Mutational Analysis of a Nanobody Against a Cyclophilin-Like Protein

The target is a cyclophilin-like domain-containing protein from Desulfovibrio, possibly represented here by just one domain. The binder is a 120-residue nanobody, and both chains are numbered sequentially, without an antibody numbering scheme.

Target sequence: MLLKLLRMSARLFLRAVFLVLLTSLPVQDAAAGPGDVQVRLLFAGQEARVVLKDTPAARGLCALLPLELTFEDYNATEKIAVLPKRLSIGESPTICDPEPGTLAYFIPWGNLAIFYRDFRLSRNLVPLGRVVSGLEALGSMQGDFLLRMERVQ

Starting nanobody: EVQLVESGGGLVQPGGSLRLSCAASGFTIRTYVMAWFRQAPGKEREFVAESNIYVPTKYGASVVGRFTMSRDDSKNTVYLQMNSLRAEDTAVYYCAAIRVDSRSLDFDYWGQGTLVTVSS

Folding the sequences together gives this model.
């Protein structure tokens, strides 16, 4: 009787340890995976959050932070601002099918673009990241506005 | 008026080489994305090469390593050097252009094409 109880306890203990190890594994998703760099966008007393891609161009943007830029509406689909320095593209993708929330870089004019509506598959548009919160507020801004970009620590 | 005029097509044996030219007028190629496409009878138009001053020249998977695209700004002309030609390269070759600051993947200007035939 005692030996059966010890065997059952050992089996149950081994299952519990295995389940705990499985539940302690990091959960990764597109919005907040391990190693993700987040950027805070501060504008008109409001905040949006961006998760940057792990690409040469996105790392180049991150290296310029913090930034204060004047954003303006473009084509009623995106908010744009010229960067003070061109990004080094490296192996980054240079074609993008932007969706609402896409943060991208347009190579010919050296500007950031934050899409708040769909746009067509585009040449010379480098995806940098995605807005994970605050997009509706950003897309609703009227006229030109000041926006501060900074890393989230 | 914008025009693109391709030349240099012809009959060539498998394993041979051919150089195509595309002379542009009405704009300067320096501020344009310039590209080569080809279309075999009964097939969809296929991307061959694209020259863009902001990124490395891109090539279609079927031609990479065999074809080289180049520019001569002084002659307002682009070239396609085609080496190690195969029967599958038989097509009408088209030059295309769009402003470099356009986001469109389409092209605004097209030439009339030049025929390349690769045959024994």
């Amino acid at each position: 009787m005692l030996l059966k109880l010890l065997r059952m306890s050992a089996r149950l203990f081994l299952r519990a340890v295995f389940l705990v190890l499985l539940t302690s594994l990091p959960v990764q998703d597109a919005a907040a995976g391990p190693g993700d760099v987040q950027v805070r966008l501060l504008f008109a007393g409001q905040e949006a959050r961006v998760v940057l891609k792990d690409t040469p161009a996105a790392r180049g943007l991150c290296a310029l932070l913090p930034l204060e830029l004047t954003f303006e509406d473009y084509n009623a689909t995106e908010k744009i601002a010229v960067l003070p320095k061109r990004l080094s593209i490296g192996e980054s993708p240079t074609i993008c099918d932007p969706e609402p929330g896409t943060l991208a870089y347009f190579i010919p004019w050296g500007n950031l673009a934050i899409f708040y509506r769909d746009f067509r598959l585009s040449r010379n548009l480098v995806p940098l990241g995605r807005v994970v919160s605050g997009l509706e507020a950003l897309g609703s801004m009227q006229g030109d506005f000041l926006l501060r970009m900074e890393r989230v620590q | 008026e914008v025009q693109l005029v391709e030349s240099g097509g012809g009959l060539v044996q498998p394993g041979g080489s051919l150089r195509l030219s595309c002379a542009a007028s009405g704009f300067t190629i320096r501020t344009y994305v310039m590209a080569w496409f080809r279309q075999a009878p009964g097939k969809e138009r296929e991307f061959v090469a694209e020259s863009n001053i902001y990124v490395p020249t891109k090539y279609g998977a079927s031609v990479v390593g065999r074809f080289t695209m180049s520019r001569d700004d002084s002659k307002n002309t682009v070239y396609l050097q085609m080496n190690s030609l195969r029967a599958e390269d038989t097509a009408v070759y088209y030059c295309a252009a769009i402003r470099v600051d356009s986001r469109s993947l389409d092209f605004d200007y097209w030439g009339q094409g030049t025929l390349v035939t690769v045959s024994s």

The site on the target combines a loop running from Phe119 to Asn124, a helical patch of Ile107, Pro108 and Trp109, strand residues including Glu78 and Phe106, and further loop residues including Arg86, Ile89, Thr94 and Ile95. The nanobody meets it mainly through CDR2 and CDR3. All structures and binding outcomes described here are predicted, not measured. Each candidate is built on and compared with the reference, the leading design at that point.

The first candidate combines I98F and S102N in CDR3, and it underperforms badly in silico. Binder Ile98 only grazes the target's Arg123, and Ser102 brushes Arg123 and Asn124. The mutant cannot be placed reliably, so its contacts offer no explanation, although a rigid aromatic ring may be hard to accommodate at position 98.

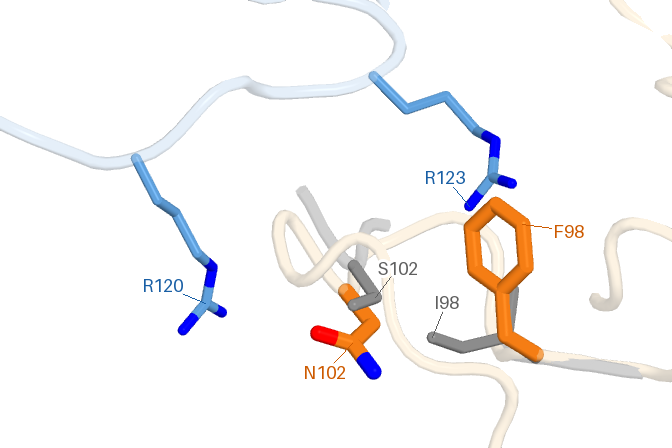
I98F and S102N are overlaid on the reference pose near target Arg120 and Arg123, with old side chains gray, new ones orange and target residues blue. Throughout, dashed lines are the polar contacts of just the one model drawn; only those that persist from model to model count as bonds in the text.

With S102L alone, predicted binding is essentially unchanged. The leucine finds no lasting partner, and binder Leu105 loses contact with target Ile95 at no evident cost. Position 102 appears peripheral, and the serine stays.

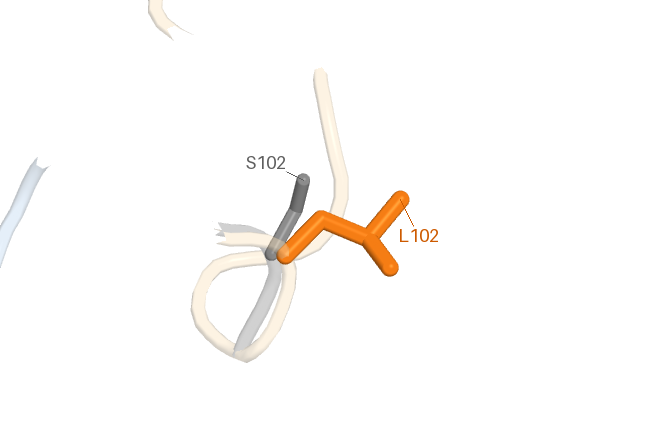
S102L is shown with no target residue near enough to draw.

The combination D101G, R103K and S104E has a strongly negative predicted effect. In the reference, binder Asp101 hydrogen-bonds to and rests against target Trp109. Binder Arg103 forms a salt bridge with target Glu78 and lies against Phe106, Phe119 and Ser122, while backbone hydrogen bonds tie positions 103 and 104 to target Arg123. No dependable pose emerges for the mutant. Glycine removes a side chain and lysine lacks arginine's flat guanidinium group, but their effects cannot be separated from that of the glutamate.

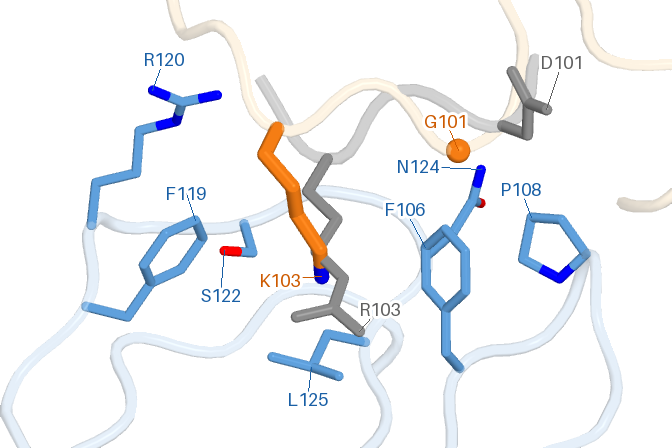
R103K and D101G are overlaid on the reference pose among target Phe106, Pro108, Phe119, Arg120, Ser122 and Asn124.

Y54F, in CDR2, is neutral in the model and is not adopted. Phenylalanine sits against target Ile107 and Pro108 just as tyrosine does, suggesting that the hydroxyl contributes little in this background.

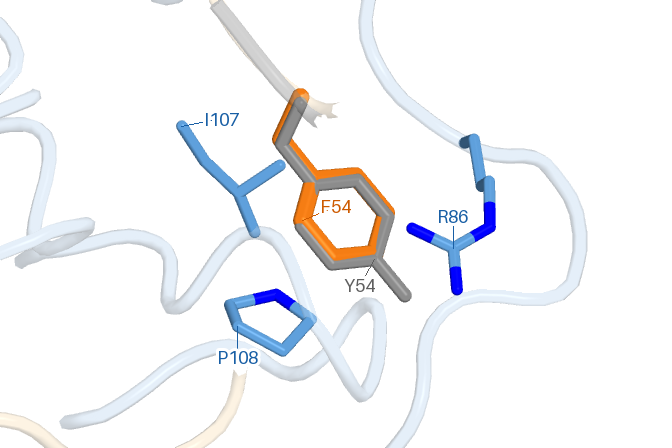
Y54F is shown beside target Arg86, Ile107 and Pro108.

Predicted binding is weaker with R103D and S104A together. Binder Asp103 pairs with target Arg120 instead of Glu78, keeping contact with Phe106 but giving up Phe119 and Ser122. The backbone bonds to target Arg123 survive, and binder Ser102 and Phe107 gain contacts with Asn124 and Arg123, respectively. A new salt bridge apparently does not replace what the long arginine provides, though the alanine may share the cost.

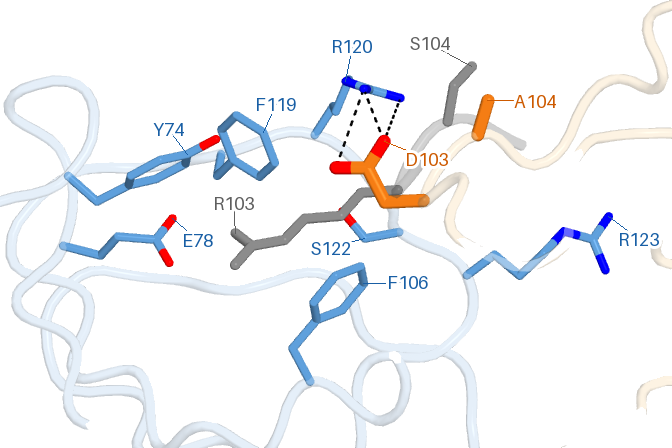
R103D and S104A are shown with target Glu78, Phe106, Phe119, Arg120, Ser122 and Arg123.

I98T makes no appreciable difference in silico. Threonine, like isoleucine, only skims target Arg123, and the hydrogen bond from binder Lys58 to target Thr94 disappears without an apparent penalty. The starting design remains the reference.

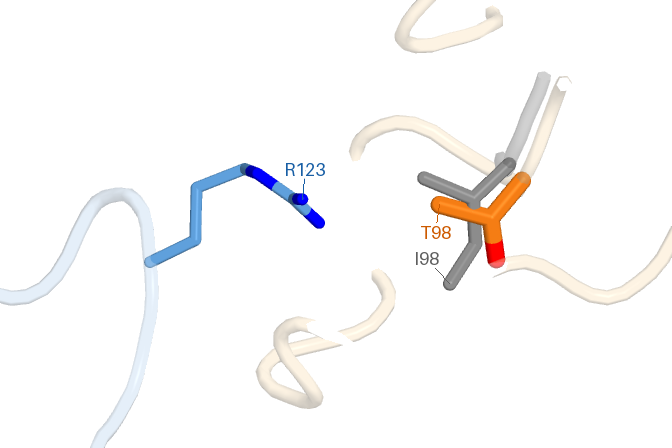
I98T is shown next to target Arg123.

A candidate carrying R103M and S104W is less likely to bind, by the model. Methionine preserves the contacts with target Phe106, Phe119 and Ser122 and adds Leu125, while tryptophan leans on target Arg120. The backbone bonds persist, but the salt bridge to Glu78 is gone. Nonpolar contact thus seems a poor substitute for that charge pair, although the bulky tryptophan could also be responsible.

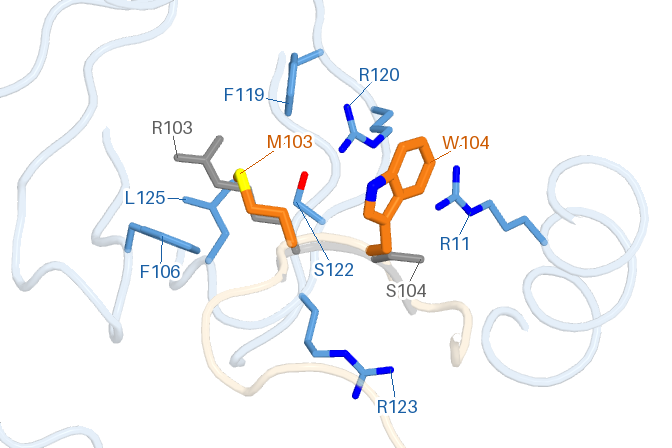
R103M and S104W are shown near target Phe106, Phe119, Arg120, Ser122, Arg123 and Leu125, with the old binder overlaid on the new pose.

For E50Q with R103Y, predicted binding is much weaker, and the model settles on no convincing complex. The mutations remove the charges behind the salt bridges from binder Glu50 to target Arg123 and from binder Arg103 to target Glu78. Losing these complementary pairs is a plausible cause, with the share of each unknown.

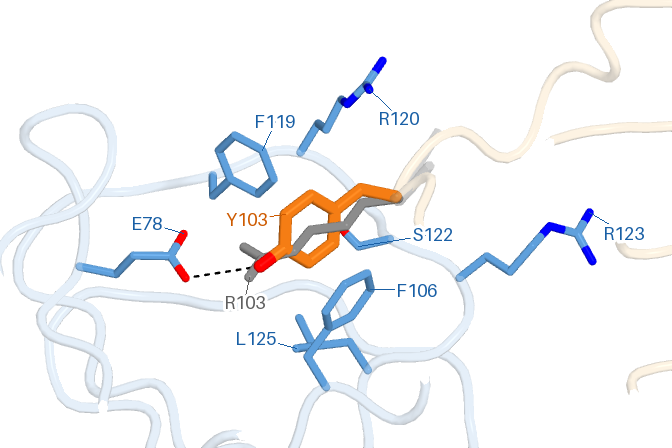
R103Y is shown among target Glu78, Phe106, Phe119, Arg120, Ser122, Arg123 and Leu125.

The triple mutant N52Q, Y54S and R103S underperforms the reference by a wide margin in silico. It alters binder Asn52, which hydrogen-bonds to target Asn124, and replaces two large interface side chains with serine. Its placement is uncertain, but serine is probably too short to cover target Ile107 and Pro108 from position 54 or to reach Glu78 from position 103.

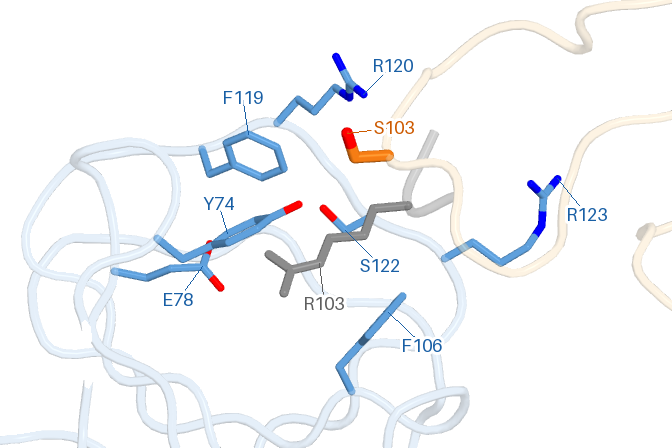
R103S is overlaid on the reference pose near target Tyr74, Glu78, Phe106, Phe119 and Ser122.

V55L, in CDR2, has a positive predicted effect and becomes the reference. Both valine and leucine lie against target Thr94, so no new partner explains the gain. The longer side chain may simply fit this surface more closely.

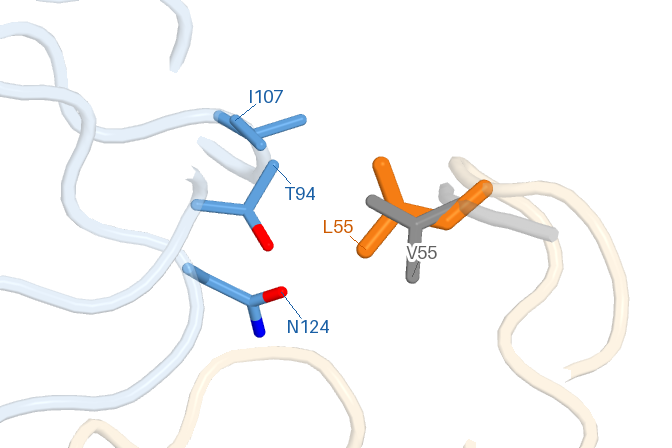
V55L is shown beside target Thr94, Ile107 and Asn124.

Adding N52Q and V100I makes predicted binding stronger, and both are carried forward. Binder Gln52 keeps the hydrogen bond to target Asn124, while Ile100 retains its backbone bond to that residue and now reaches Pro108. Nearby, binder Tyr54 trades target Pro108 for Arg86, binder Asp101 gains target Phe106, and binder Phe107 settles against target Arg123. Slightly longer side chains seem to fill the interface better, though neither mutation can be credited alone.

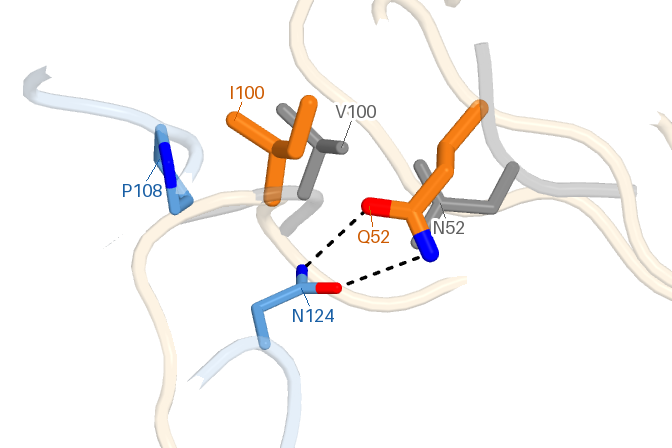
V100I and N52Q are shown with target Pro108 and Asn124.

The candidate with I100Q, S102N and F107Y outperforms the reference in silico and replaces it. Binder Gln100 keeps the Pro108 contact and the backbone bond to Asn124, Asn102 lightly meets target Arg120 and Arg123, and Tyr107 touches Arg123 less than phenylalanine did. These contacts do not account for the improvement. The tolerance of S102N here does cast suspicion on I98F in the first candidate, although the backgrounds differ.

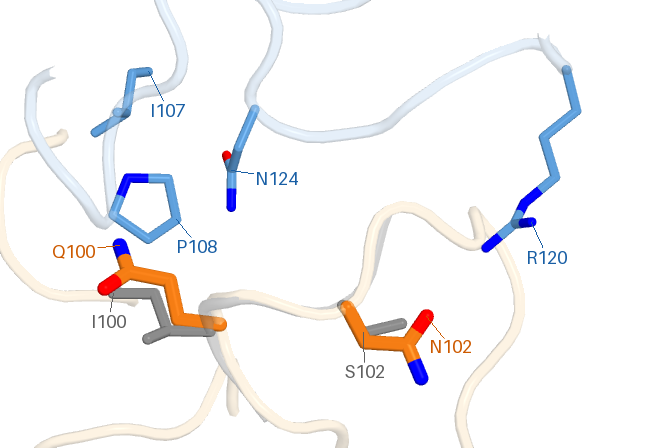
I100Q and S102N are shown near target Ile107, Pro108, Arg120 and Asn124.

Y54G, I98V and S104R together make binding far less likely, by the model. In the current reference, binder Tyr54 hydrogen-bonds to target Arg86 and lies against both it and Ile107, and glycine keeps none of this. Val98 remains marginal, Arg104 retains the backbone bond to target Arg123, and binder Leu105 loses target Ile95. The missing ring is a likely cause, though positive charge beside the target's arginines may also be unfavorable.

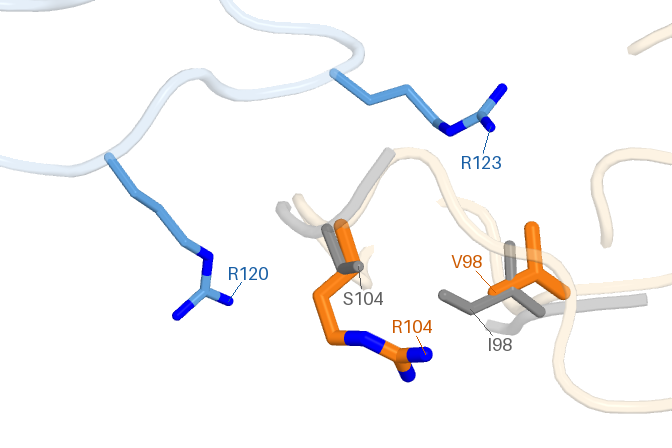
S104R and I98V are shown with target Arg120 and Arg123.

The single mutation L55S weakens predicted binding. Binder Leu55 by now contacts target Ile89, Thr94 and Ile107, whereas serine only grazes Ile107. The neighboring Tyr54 also loses its hydrogen bond to Arg86 and its contact with Ile107. Leucine therefore appears both to cover a largely nonpolar patch and to hold the tyrosine in place, consistent with its advantage over valine.

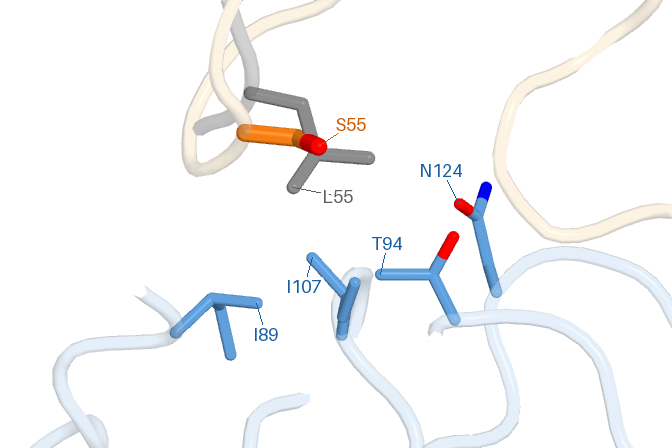
L55S is shown beside target Ile89, Thr94, Ile107 and Asn124.

The predicted effect of Y54P with Q100T is sharply negative. Binder Thr100 maintains glutamine's contacts with target Pro108 and Asn124, but proline loses Arg86 and scarcely reaches Ile107. The contacts point toward position 54, where proline removes the aromatic ring and may distort the loop, although the threonine is not tested separately.

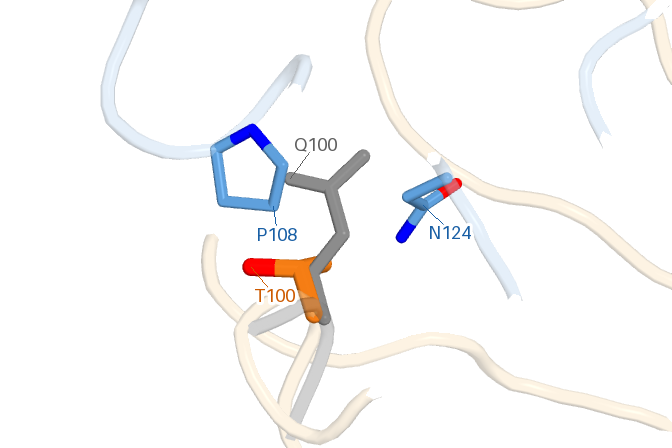
Q100T is shown near target Pro108 and Asn124, with the old binder overlaid on the new pose.

With N102R, R103Y and L105V, predicted binding is far weaker and no credible pose is found. The candidate gives up binder Arg103 and shortens Leu105, which rests against target Ile95, Leu121 and Arg123. It also introduces positive charge near target Arg120 and Arg123. Any of these could contribute.

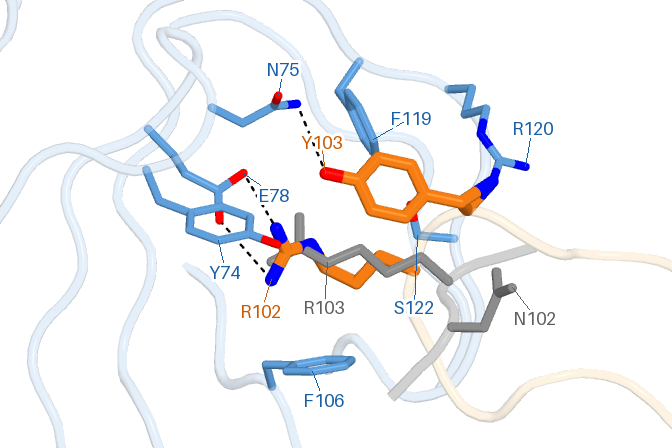
R103Y and N102R are shown among target Tyr74, Glu78, Phe106, Phe119, Arg120 and Ser122.

The best design overall is thus the reference established by I100Q, S102N and F107Y. Relative to the start it carries N52Q, V55L, V100Q, S102N and F107Y, and it is far more likely to bind according to the model, which predicts its interface with confidence.

Final nanobody: EVQLVESGGGLVQPGGSLRLSCAASGFTIRTYVMAWFRQAPGKEREFVAESQIYLPTKYGASVVGRFTMSRDDSKNTVYLQMNSLRAEDTAVYYCAAIRQDNRSLDYDYWGQGTLVTVSS

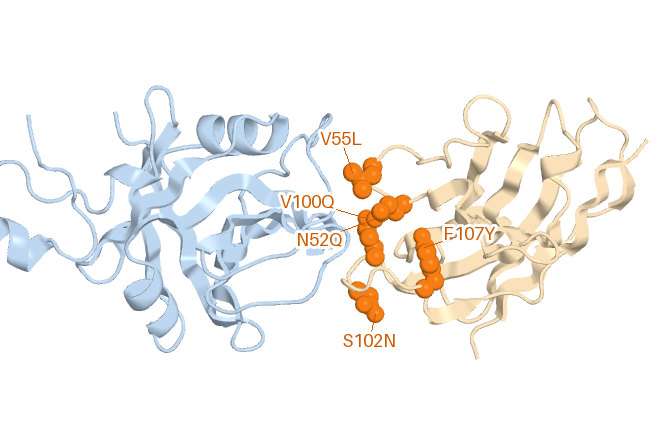
The final complex shows the target in pale blue and the binder in pale orange, with side chains that differ from the start as orange spheres.

For this target, the predictions favor a CDR3 that hydrogen-bonds through its backbone to target Arg123 and Asn124, with arginine at binder position 103 joining target Glu78 and lying against Phe106 and Phe119. Every candidate replacing that arginine fares worse, though each has other mutations too. In CDR2, they favor leucine at position 55 over target Ile89, Thr94 and Ile107, and an aromatic ring at position 54 beside Arg86 and Ile107. Binder Glu50 opposite Arg123, Asp101 at Trp109, Leu105 against Ile95 and Leu121, and the small Ser104 seem worth keeping, although none is tested alone. An amide at position 52 suits target Asn124, and either isoleucine or glutamine at position 100 reaches Pro108, while positions 98 and 102 allow some variation. The modelled results argue against small side chains at positions 54 and 55 and against removing the salt bridges, and more tentatively against an aromatic at position 98 or added positive charge near target Arg120 and Arg123.